Student: An arginine sits in a loop beside a patch of strands on our target, a cupin type-2 domain-containing protein from an unclassified Microbacterium.

The target sequence is: MTTDSSRLIAAGTRDLEEQNPFREGRIAPAKAMDGPGFKLRHLAFDAGVVMREHSAPVPLLLHVASGRVLLRIDDAEHELLPGAVFYIAPKVPHEVEASEPSRLLLTLIG

The starting minibinder is: MKRSELKKIIKKVFKEHGLSEEAFRKFANRILIELDKGFIKKGGKEPTEKEVEQYTDVYVVLFVN

Tutor: That arginine is Arg52. All structures and binding effects here are computed rather than measured. Mutated residues are the binder's, and their partners are the target's. Each variant is compared with the working design, the best so far.

Student: Gln54 lies against Arg26 and Ile27, hydrogen-bonding to the latter's backbone, while Asn65 makes backbone bonds to Lys39 and Arg41. Is predicted binding better with Gln54Met and Asn65Leu?

Tutor: Yes, better, and both carry forward. Methionine gives up its predecessor's bond but reaches Val49, a plausible hydrophobic gain. Leu65 keeps the backbone bonds.

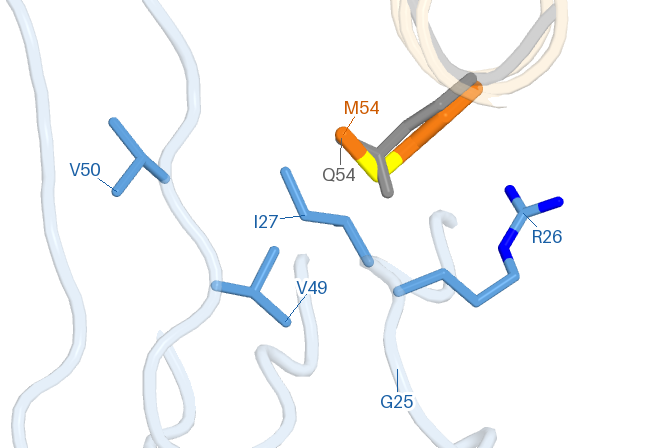
Gln54Met near Arg26, Ile27 and Val49, with the old side chain gray, the new orange and target residues blue. The close-ups each come from a single predicted structure, whose polar contacts are dashed; the text goes by what most predictions agree on, which may be fewer bonds.

Student: Lys42 salt-bridges Glu53, Lys45 is near the like-charged Arg52, and Leu62 touches Arg41, Leu43 and Leu106. Are Lys42Gln, Lys45Arg and Leu62Ile predicted to be beneficial, detrimental or neutral?

Tutor: Neutral, so none is kept. Gln42 hydrogen-bonds to Glu95 and Glu53's backbone, Arg45 stays near Arg52, and Ile62 trades Leu106 for Leu108. These exchanges may balance.

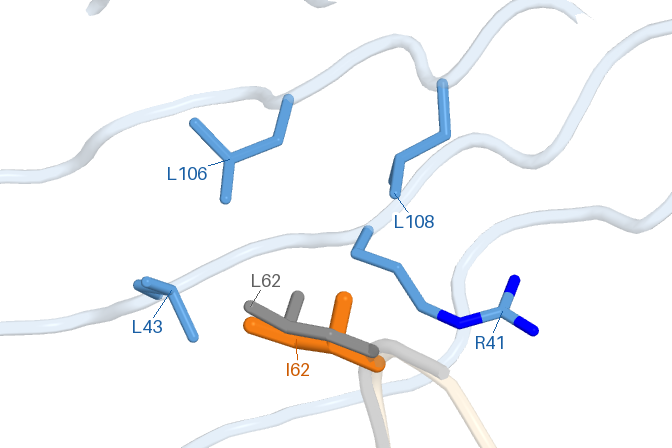
Leu62Ile with Arg41, Leu43, Leu106 and Leu108.

Student: Glu34 hydrogen-bonds to Ser55, and Leu62 occupies that hydrophobic patch. Do Glu34Gln and Leu62Tyr improve predicted recognition?

Tutor: No, it worsens greatly. Gln34 loses the bonds, as does the binder's Leu65 with Lys39. Tyr62 keeps leucine's partners, though its ring may fit poorly.

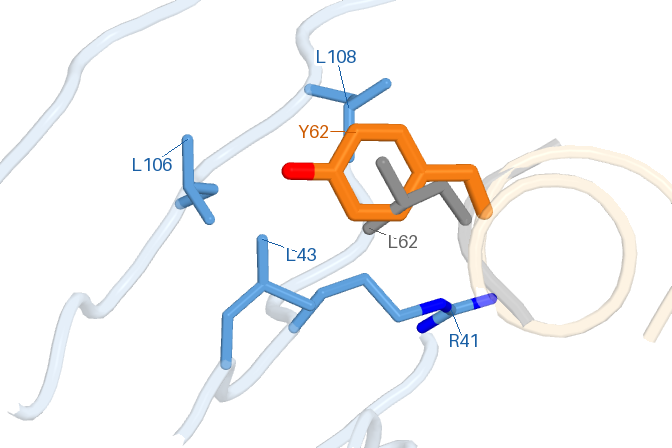
Leu62Tyr with Arg41, Leu43, Leu106 and Leu108.

Student: Gly38 grazes Arg52 and Glu53, Lys45 neighbors Arg52, and Lys50 has no steady partner. Is the Gly38Ala, Lys45Arg, Lys50Phe variant predicted to bind worse?

Tutor: No, better, and it becomes the working design. Ala38 nestles against Arg52 and Glu53, Phe50 meets Arg26, and Arg45 remains near Arg52. The binder's Tyr55 gains Arg52 and a bond to Glu53's backbone. Closer packing apparently outweighs losing the bonds from the binder's Glu34 to Ser55.

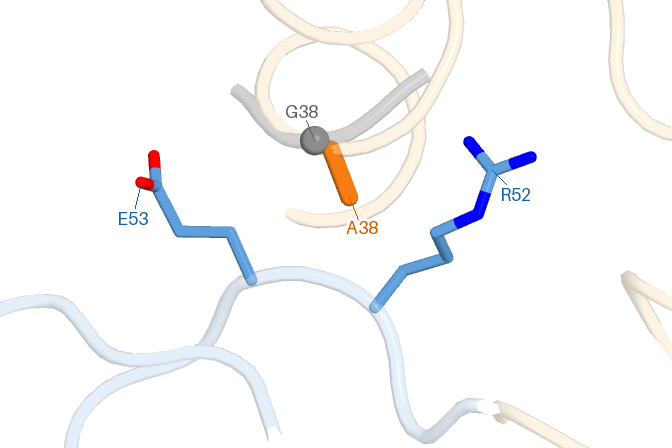
Gly38Ala beside Arg52 and Glu53.

Student: Ala38 now touches Arg52 and Glu53, while Val61 touches Pro29 and Ala30 and bonds to Arg41 through its backbone. With Ala38Asp and Val61Tyr, is predicted binding up, down or flat?

Tutor: Far down. Tyr61 keeps valine's contacts. Asp38 bonds to Glu53's backbone but brings negative charge near Glu95, and the binder's Tyr55 loses Arg52 and Glu53. Repulsion or crowding could be responsible.

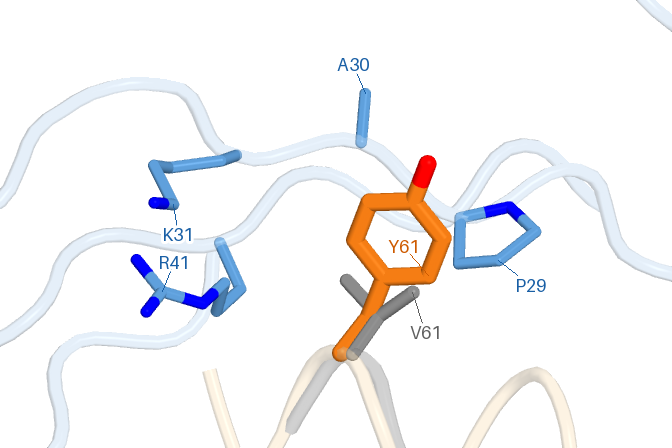
Val61Tyr with Pro29, Ala30, Lys31 and Arg41.

Student: Phe39 rests against Arg52, and Phe50 against Arg26. Should Phe39Ile and Phe50Ile bind better in the model?

Tutor: No, far worse. Ile39 only brushes Arg52, and Ile50 has no steady contact. Flat rings probably cover arginines better than short, branched chains do.

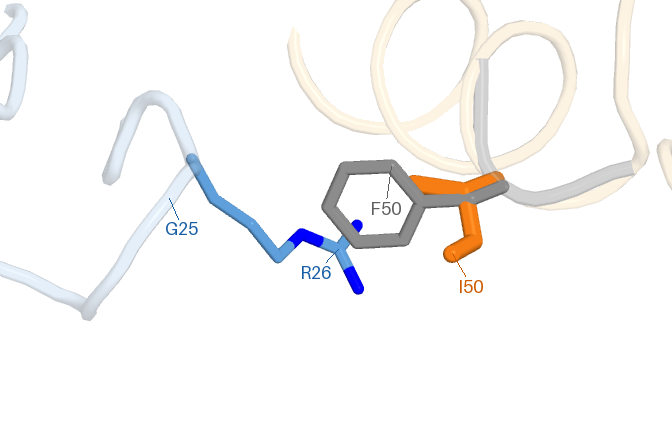
Phe50Ile near Gly25 and Arg26.

Student: Ala38 adjoins Arg52 and Glu53, and Met54 spans Arg26, Ile27 and Val49. Which predicted label fits Ala38Leu with Met54Leu: beneficial, detrimental or neutral?

Tutor: Strongly detrimental. Leu54 misses Val49. Leu38 keeps its partners, but the binder's Tyr55 loses those same residues, perhaps because the added bulk holds the loop away.

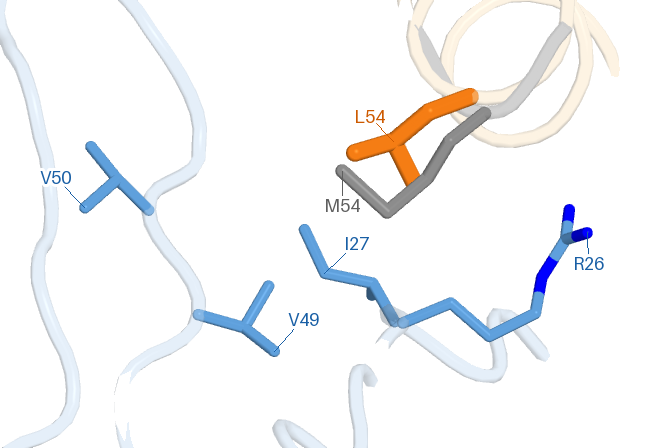
Met54Leu with Arg26, Ile27, Val49 and Val50.

Student: Met54 reaches Val49, and Val58 sits among Ile27, Pro29, Leu43 and Met51. Is recognition expected to improve with Met54Gln and Val58Phe?

Tutor: No, it worsens sharply. Gln54 trades Val49 for the Ile27 backbone bond. Phe58 leaves Ile27 and Pro29 for His54, and the binder's Ala38 loses its contacts. The ring may overfill valine's space.

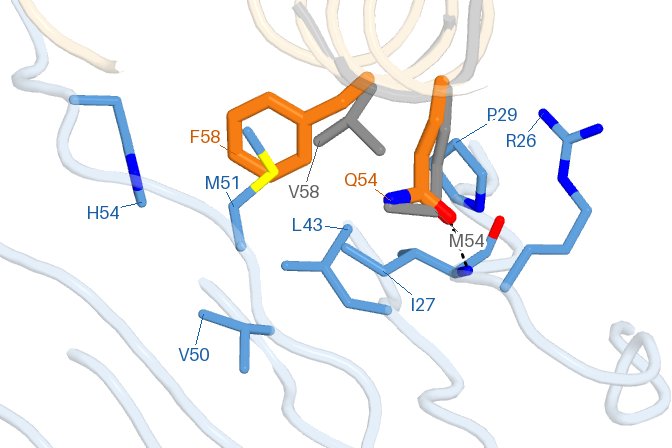
Met54Gln and Val58Phe with Ile27, Pro29, Leu43, Met51 and His54.

Student: Ala38 touches Arg52 and Glu53, Lys42 pairs with Glu53, and Leu65 meets Lys31 besides making its backbone bonds. Is predicted binding worse with Ala38Val, Lys42Glu and Leu65Asn?

Tutor: Yes, much worse. Val38 retains only Arg52, Asn65 loses its bonds, and Glu42 has no steady partner. Reversing the charge opposite a glutamate probably contributes.

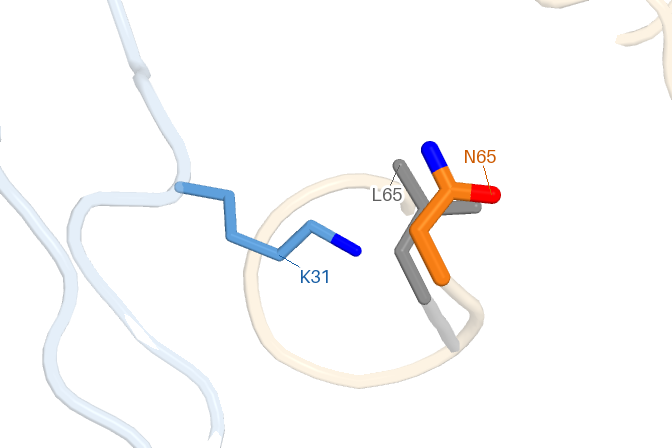
Leu65Asn beside Lys31.

Student: Phe50 covers Arg26, while Tyr55 touches Met51 and Arg52 and bonds to Glu53's backbone. Do Phe50Tyr and Tyr55Asp send predicted binding up, down or leave it flat?

Tutor: Steeply down, and the binder shifts position. Tyr50 bonds to Gly25's backbone, and Asp55 salt-bridges Arg52. These polar links seem a poor replacement for aromatic packing.

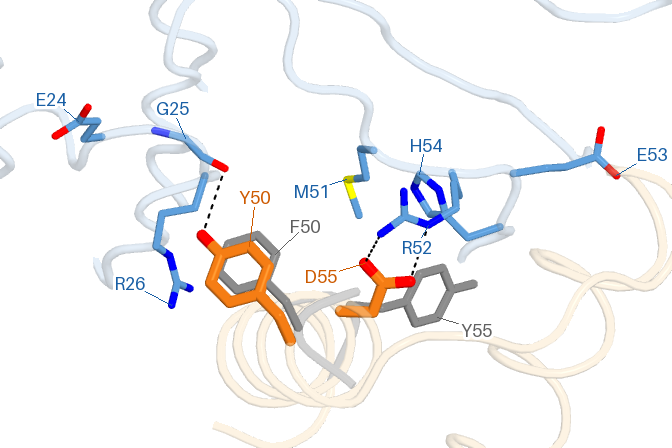
Tyr55Asp and Phe50Tyr with Gly25, Arg26, Met51, Arg52 and Glu53.

Student: With Ala38 against Arg52 and Glu53, and Phe50 against Arg26, would Ala38Lys and Phe50Tyr give better computed binding?

Tutor: No, far worse. Tyr50 keeps Arg26 and bonds to Gly25's backbone, but Lys38 merely skims the loop, and the binder's Tyr55 loses Arg52 and Glu53. Lysine may be too long here.

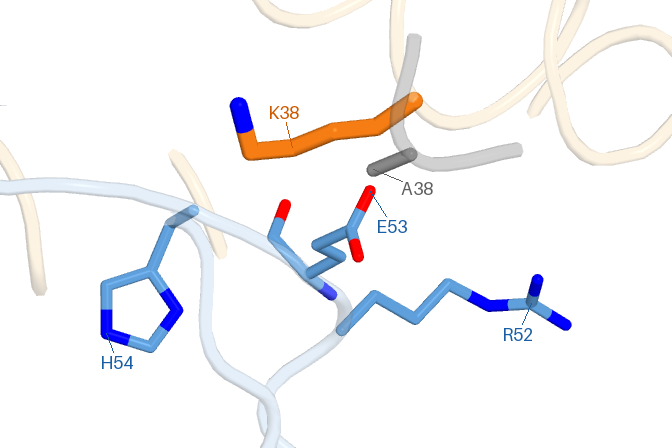
Ala38Lys with Arg52, Glu53 and His54.

Student: Asp57 salt-bridges Arg26 and touches Pro29, while Phe63 lies against Ala56 and Pro57. Is the prediction for Asp57Ser with Phe63Tyr beneficial, detrimental or neutral?

Tutor: Neutral, so the working design stands. Ser57 loses the bridge, while Tyr63 hydrogen-bonds to His54 and adds packing with Ser55 and Leu108. Gain may offset loss, or neither may matter much.

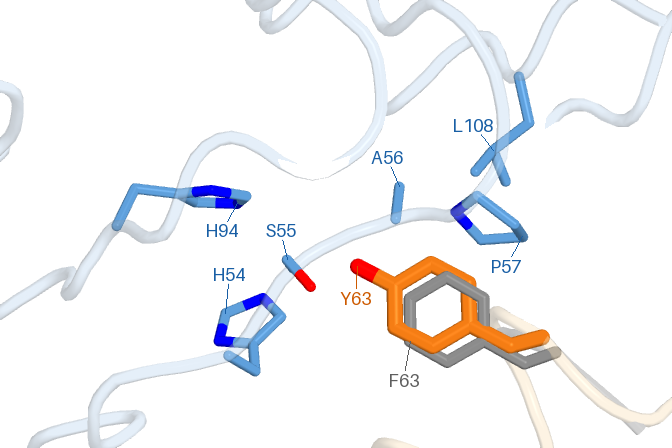
Phe63Tyr with His54, Ser55, Ala56, Pro57 and Leu108.

Student: Met54 contacts Arg26, Ile27 and Val49, and Leu62 contacts Arg41 and Leu106. Do Met54Phe and Leu62Met improve modelled recognition?

Tutor: No, it worsens. Met62 adds Leu43 and Leu108, but Phe54 misses Val49, and the binder's Val58 loses the target's Leu43. The larger residues may disturb neighboring packing.

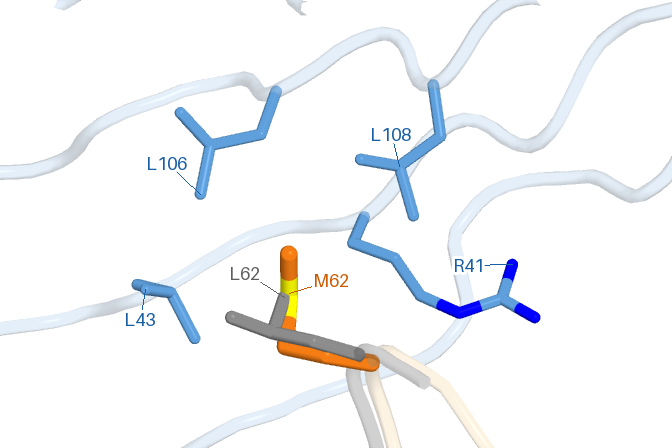
Leu62Met with Arg41, Leu43, Leu106 and Leu108.

Student: Phe39 touches Arg52, Arg45 is close to it, and Met54 reaches Val49. Is the Phe39Gln, Arg45Gln, Met54His variant expected to bind worse?

Tutor: Yes, far worse. Gln39 hardly meets Arg52, Gln45 has no steady partner, and His54 exchanges Val49 for the Ile27 backbone bond. The binder's Lys42 also loses its salt bridge. Any relief from repulsion seems outweighed.

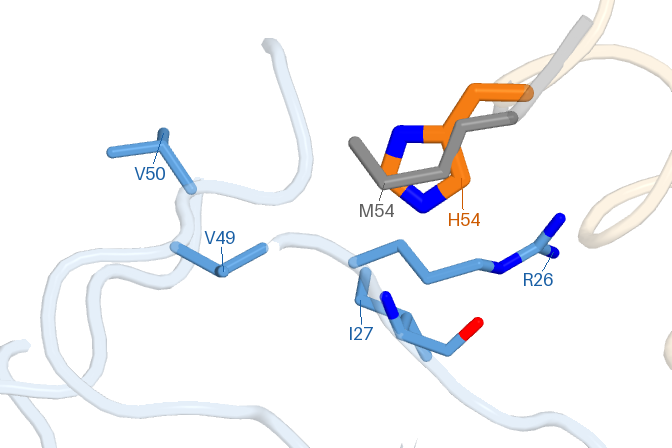
Met54His with Arg26, Ile27, Val49 and Val50.

Student: Glu16 has no steady target contact, and Gly43 just grazes Arg52. Up, down or flat for predicted binding with Glu16Arg and Gly43Leu?

Tutor: Up, and both join the working design. The binder's new Leu43 rests against Arg52, and its Glu53 gains a salt bridge to Arg26. Arg16 makes no steady contact, so covering Arg52 is the likelier explanation, though it isn't isolated.

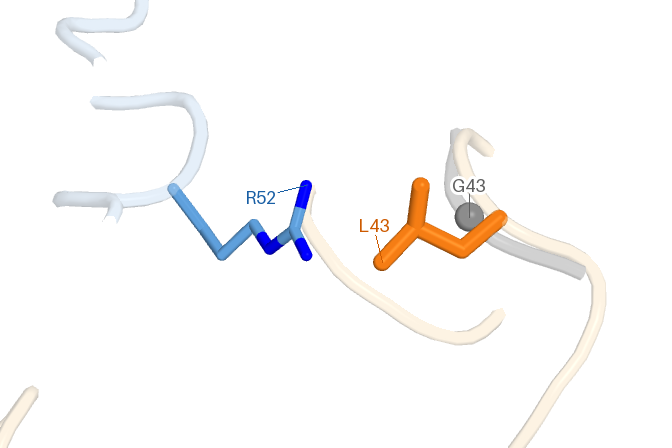
Gly43Leu beside Arg52.

Student: The binder's Glu53 now pairs with Arg26, and Met54 still reaches Val49. Is predicted binding better with Glu53Asp and Met54Gln?

Tutor: No, about the same, so neither is kept. Asp53 preserves the bridge, and Gln54 trades Val49 for the Ile27 backbone bond. This suggests methionine is dispensable, and points toward Val58Phe in the earlier pairing with glutamine.

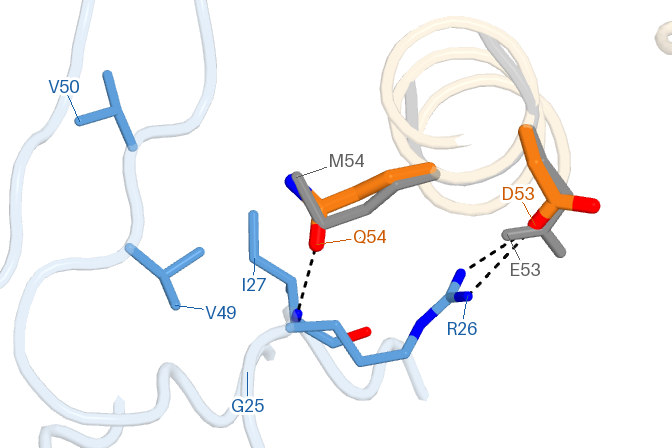
Met54Gln and Glu53Asp with Arg26, Ile27 and Val49.

Student: Ala38 meets Arg52 and Glu53, and Leu65 bonds through its backbone to Lys39 and Arg41. How are Ala38Gly and Leu65Arg predicted to fare: beneficial, detrimental or neutral?

Tutor: Detrimental. Gly38 scarcely reaches the loop, and Arg65 keeps the bonds but puts positive charge near Lys31. Lost packing and repulsion are both plausible costs.

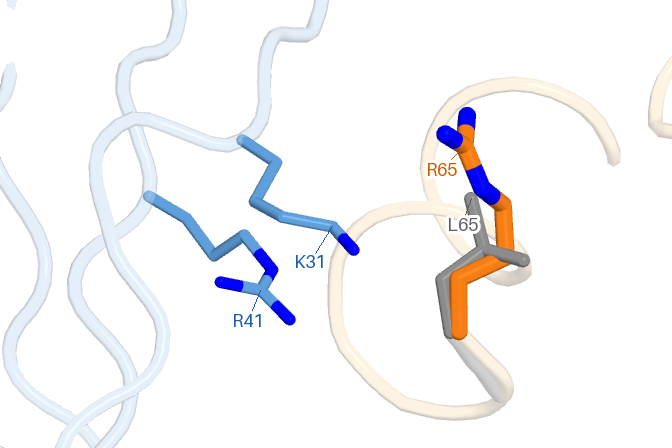
Leu65Arg with Lys31 and Arg41.

Student: Leu62 touches Arg41, Leu43 and Leu106, and Phe63 touches His54, Ala56, Pro57 and Leu108. Do Leu62Glu and Phe63Lys improve predicted recognition?

Tutor: No, it falls sharply. Glu62 makes only glancing contacts, and Lys63 has just a bond to Ser55's backbone. Charges probably suit this largely hydrophobic surface poorly.

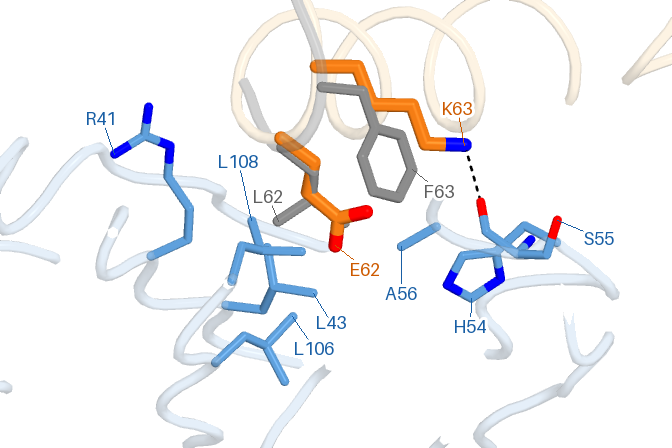
Phe63Lys and Leu62Glu with Arg41, Leu43, Ser55, Leu106 and Leu108.

Student: Ala38 adjoins Arg52 and Glu53, Asp57 pairs with Arg26, and Val61 touches Pro29 and Ala30. Is computed binding worse with Ala38His, Asp57Phe and Val61Gln?

Tutor: Yes, far worse. No reliable bound arrangement emerges, so contacts can't explain the result.

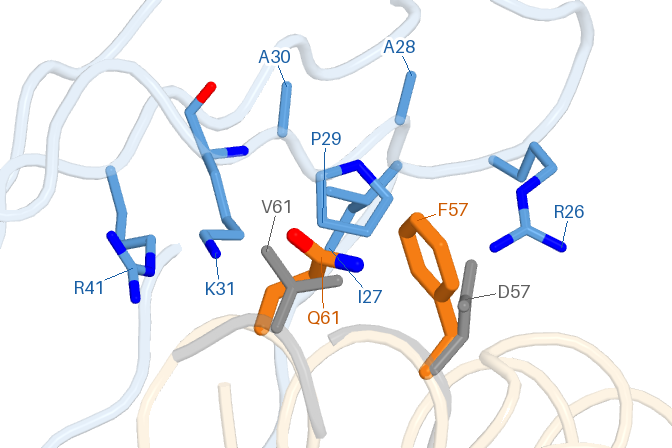
Val61Gln and Asp57Phe, overlaid on the earlier design's pose, near Arg26, Pro29, Ala30 and Arg41.

Student: Which design is best overall?

Tutor: The one carrying Glu16Arg, Gly38Ala, Gly43Leu, Lys45Arg, Lys50Phe, Gln54Met and Asn65Leu. It has a confidently modelled interface and is predicted to bind far better than the start.

Its sequence is: MKRSELKKIIKKVFKRHGLSEEAFRKFANRILIELDKAFIKKLGREPTEFEVEMYTDVYVVLFVL

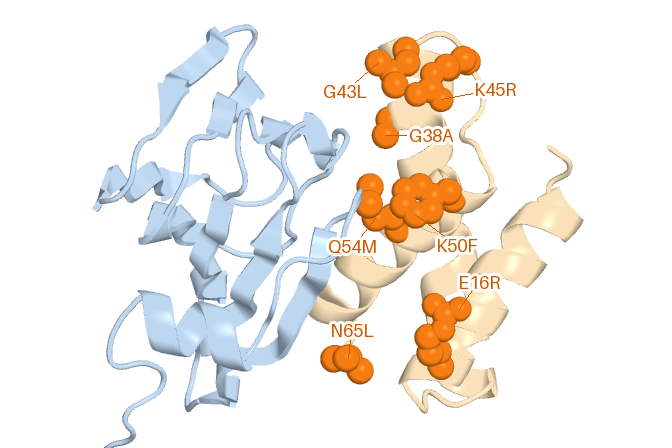
The final complex, with the target pale blue, the binder pale orange and changed side chains as orange spheres.

Student: What does this target want from a binder?

Tutor: The predictions favor covering its arginines with nonpolar and aromatic side chains. The binder's Phe39, Leu43 and Tyr55 surround Arg52, helped by a small alanine at 38, while Phe50 covers Arg26. On the strands, they favor compact hydrophobic residues: valines at binder positions 58 and 61, and leucine or isoleucine at 62. Position 63 suits phenylalanine or tyrosine, 54 methionine or glutamine, and 65 leucine, with its backbone bonded to Lys39 and Arg41.

Salt bridges from the binder's Lys42 to the target's Glu53, and from binder acids at 53 and 57 to Arg26, seem more negotiable. The predictions discourage anything larger than alanine at 38, rings at 58, 61 or 62, removing the rings at 39, 50 or 55, charges at 62 and 63, and like charges facing Lys31 or the target's Glu53. Since every variant combines mutations, each single-position preference remains an inference.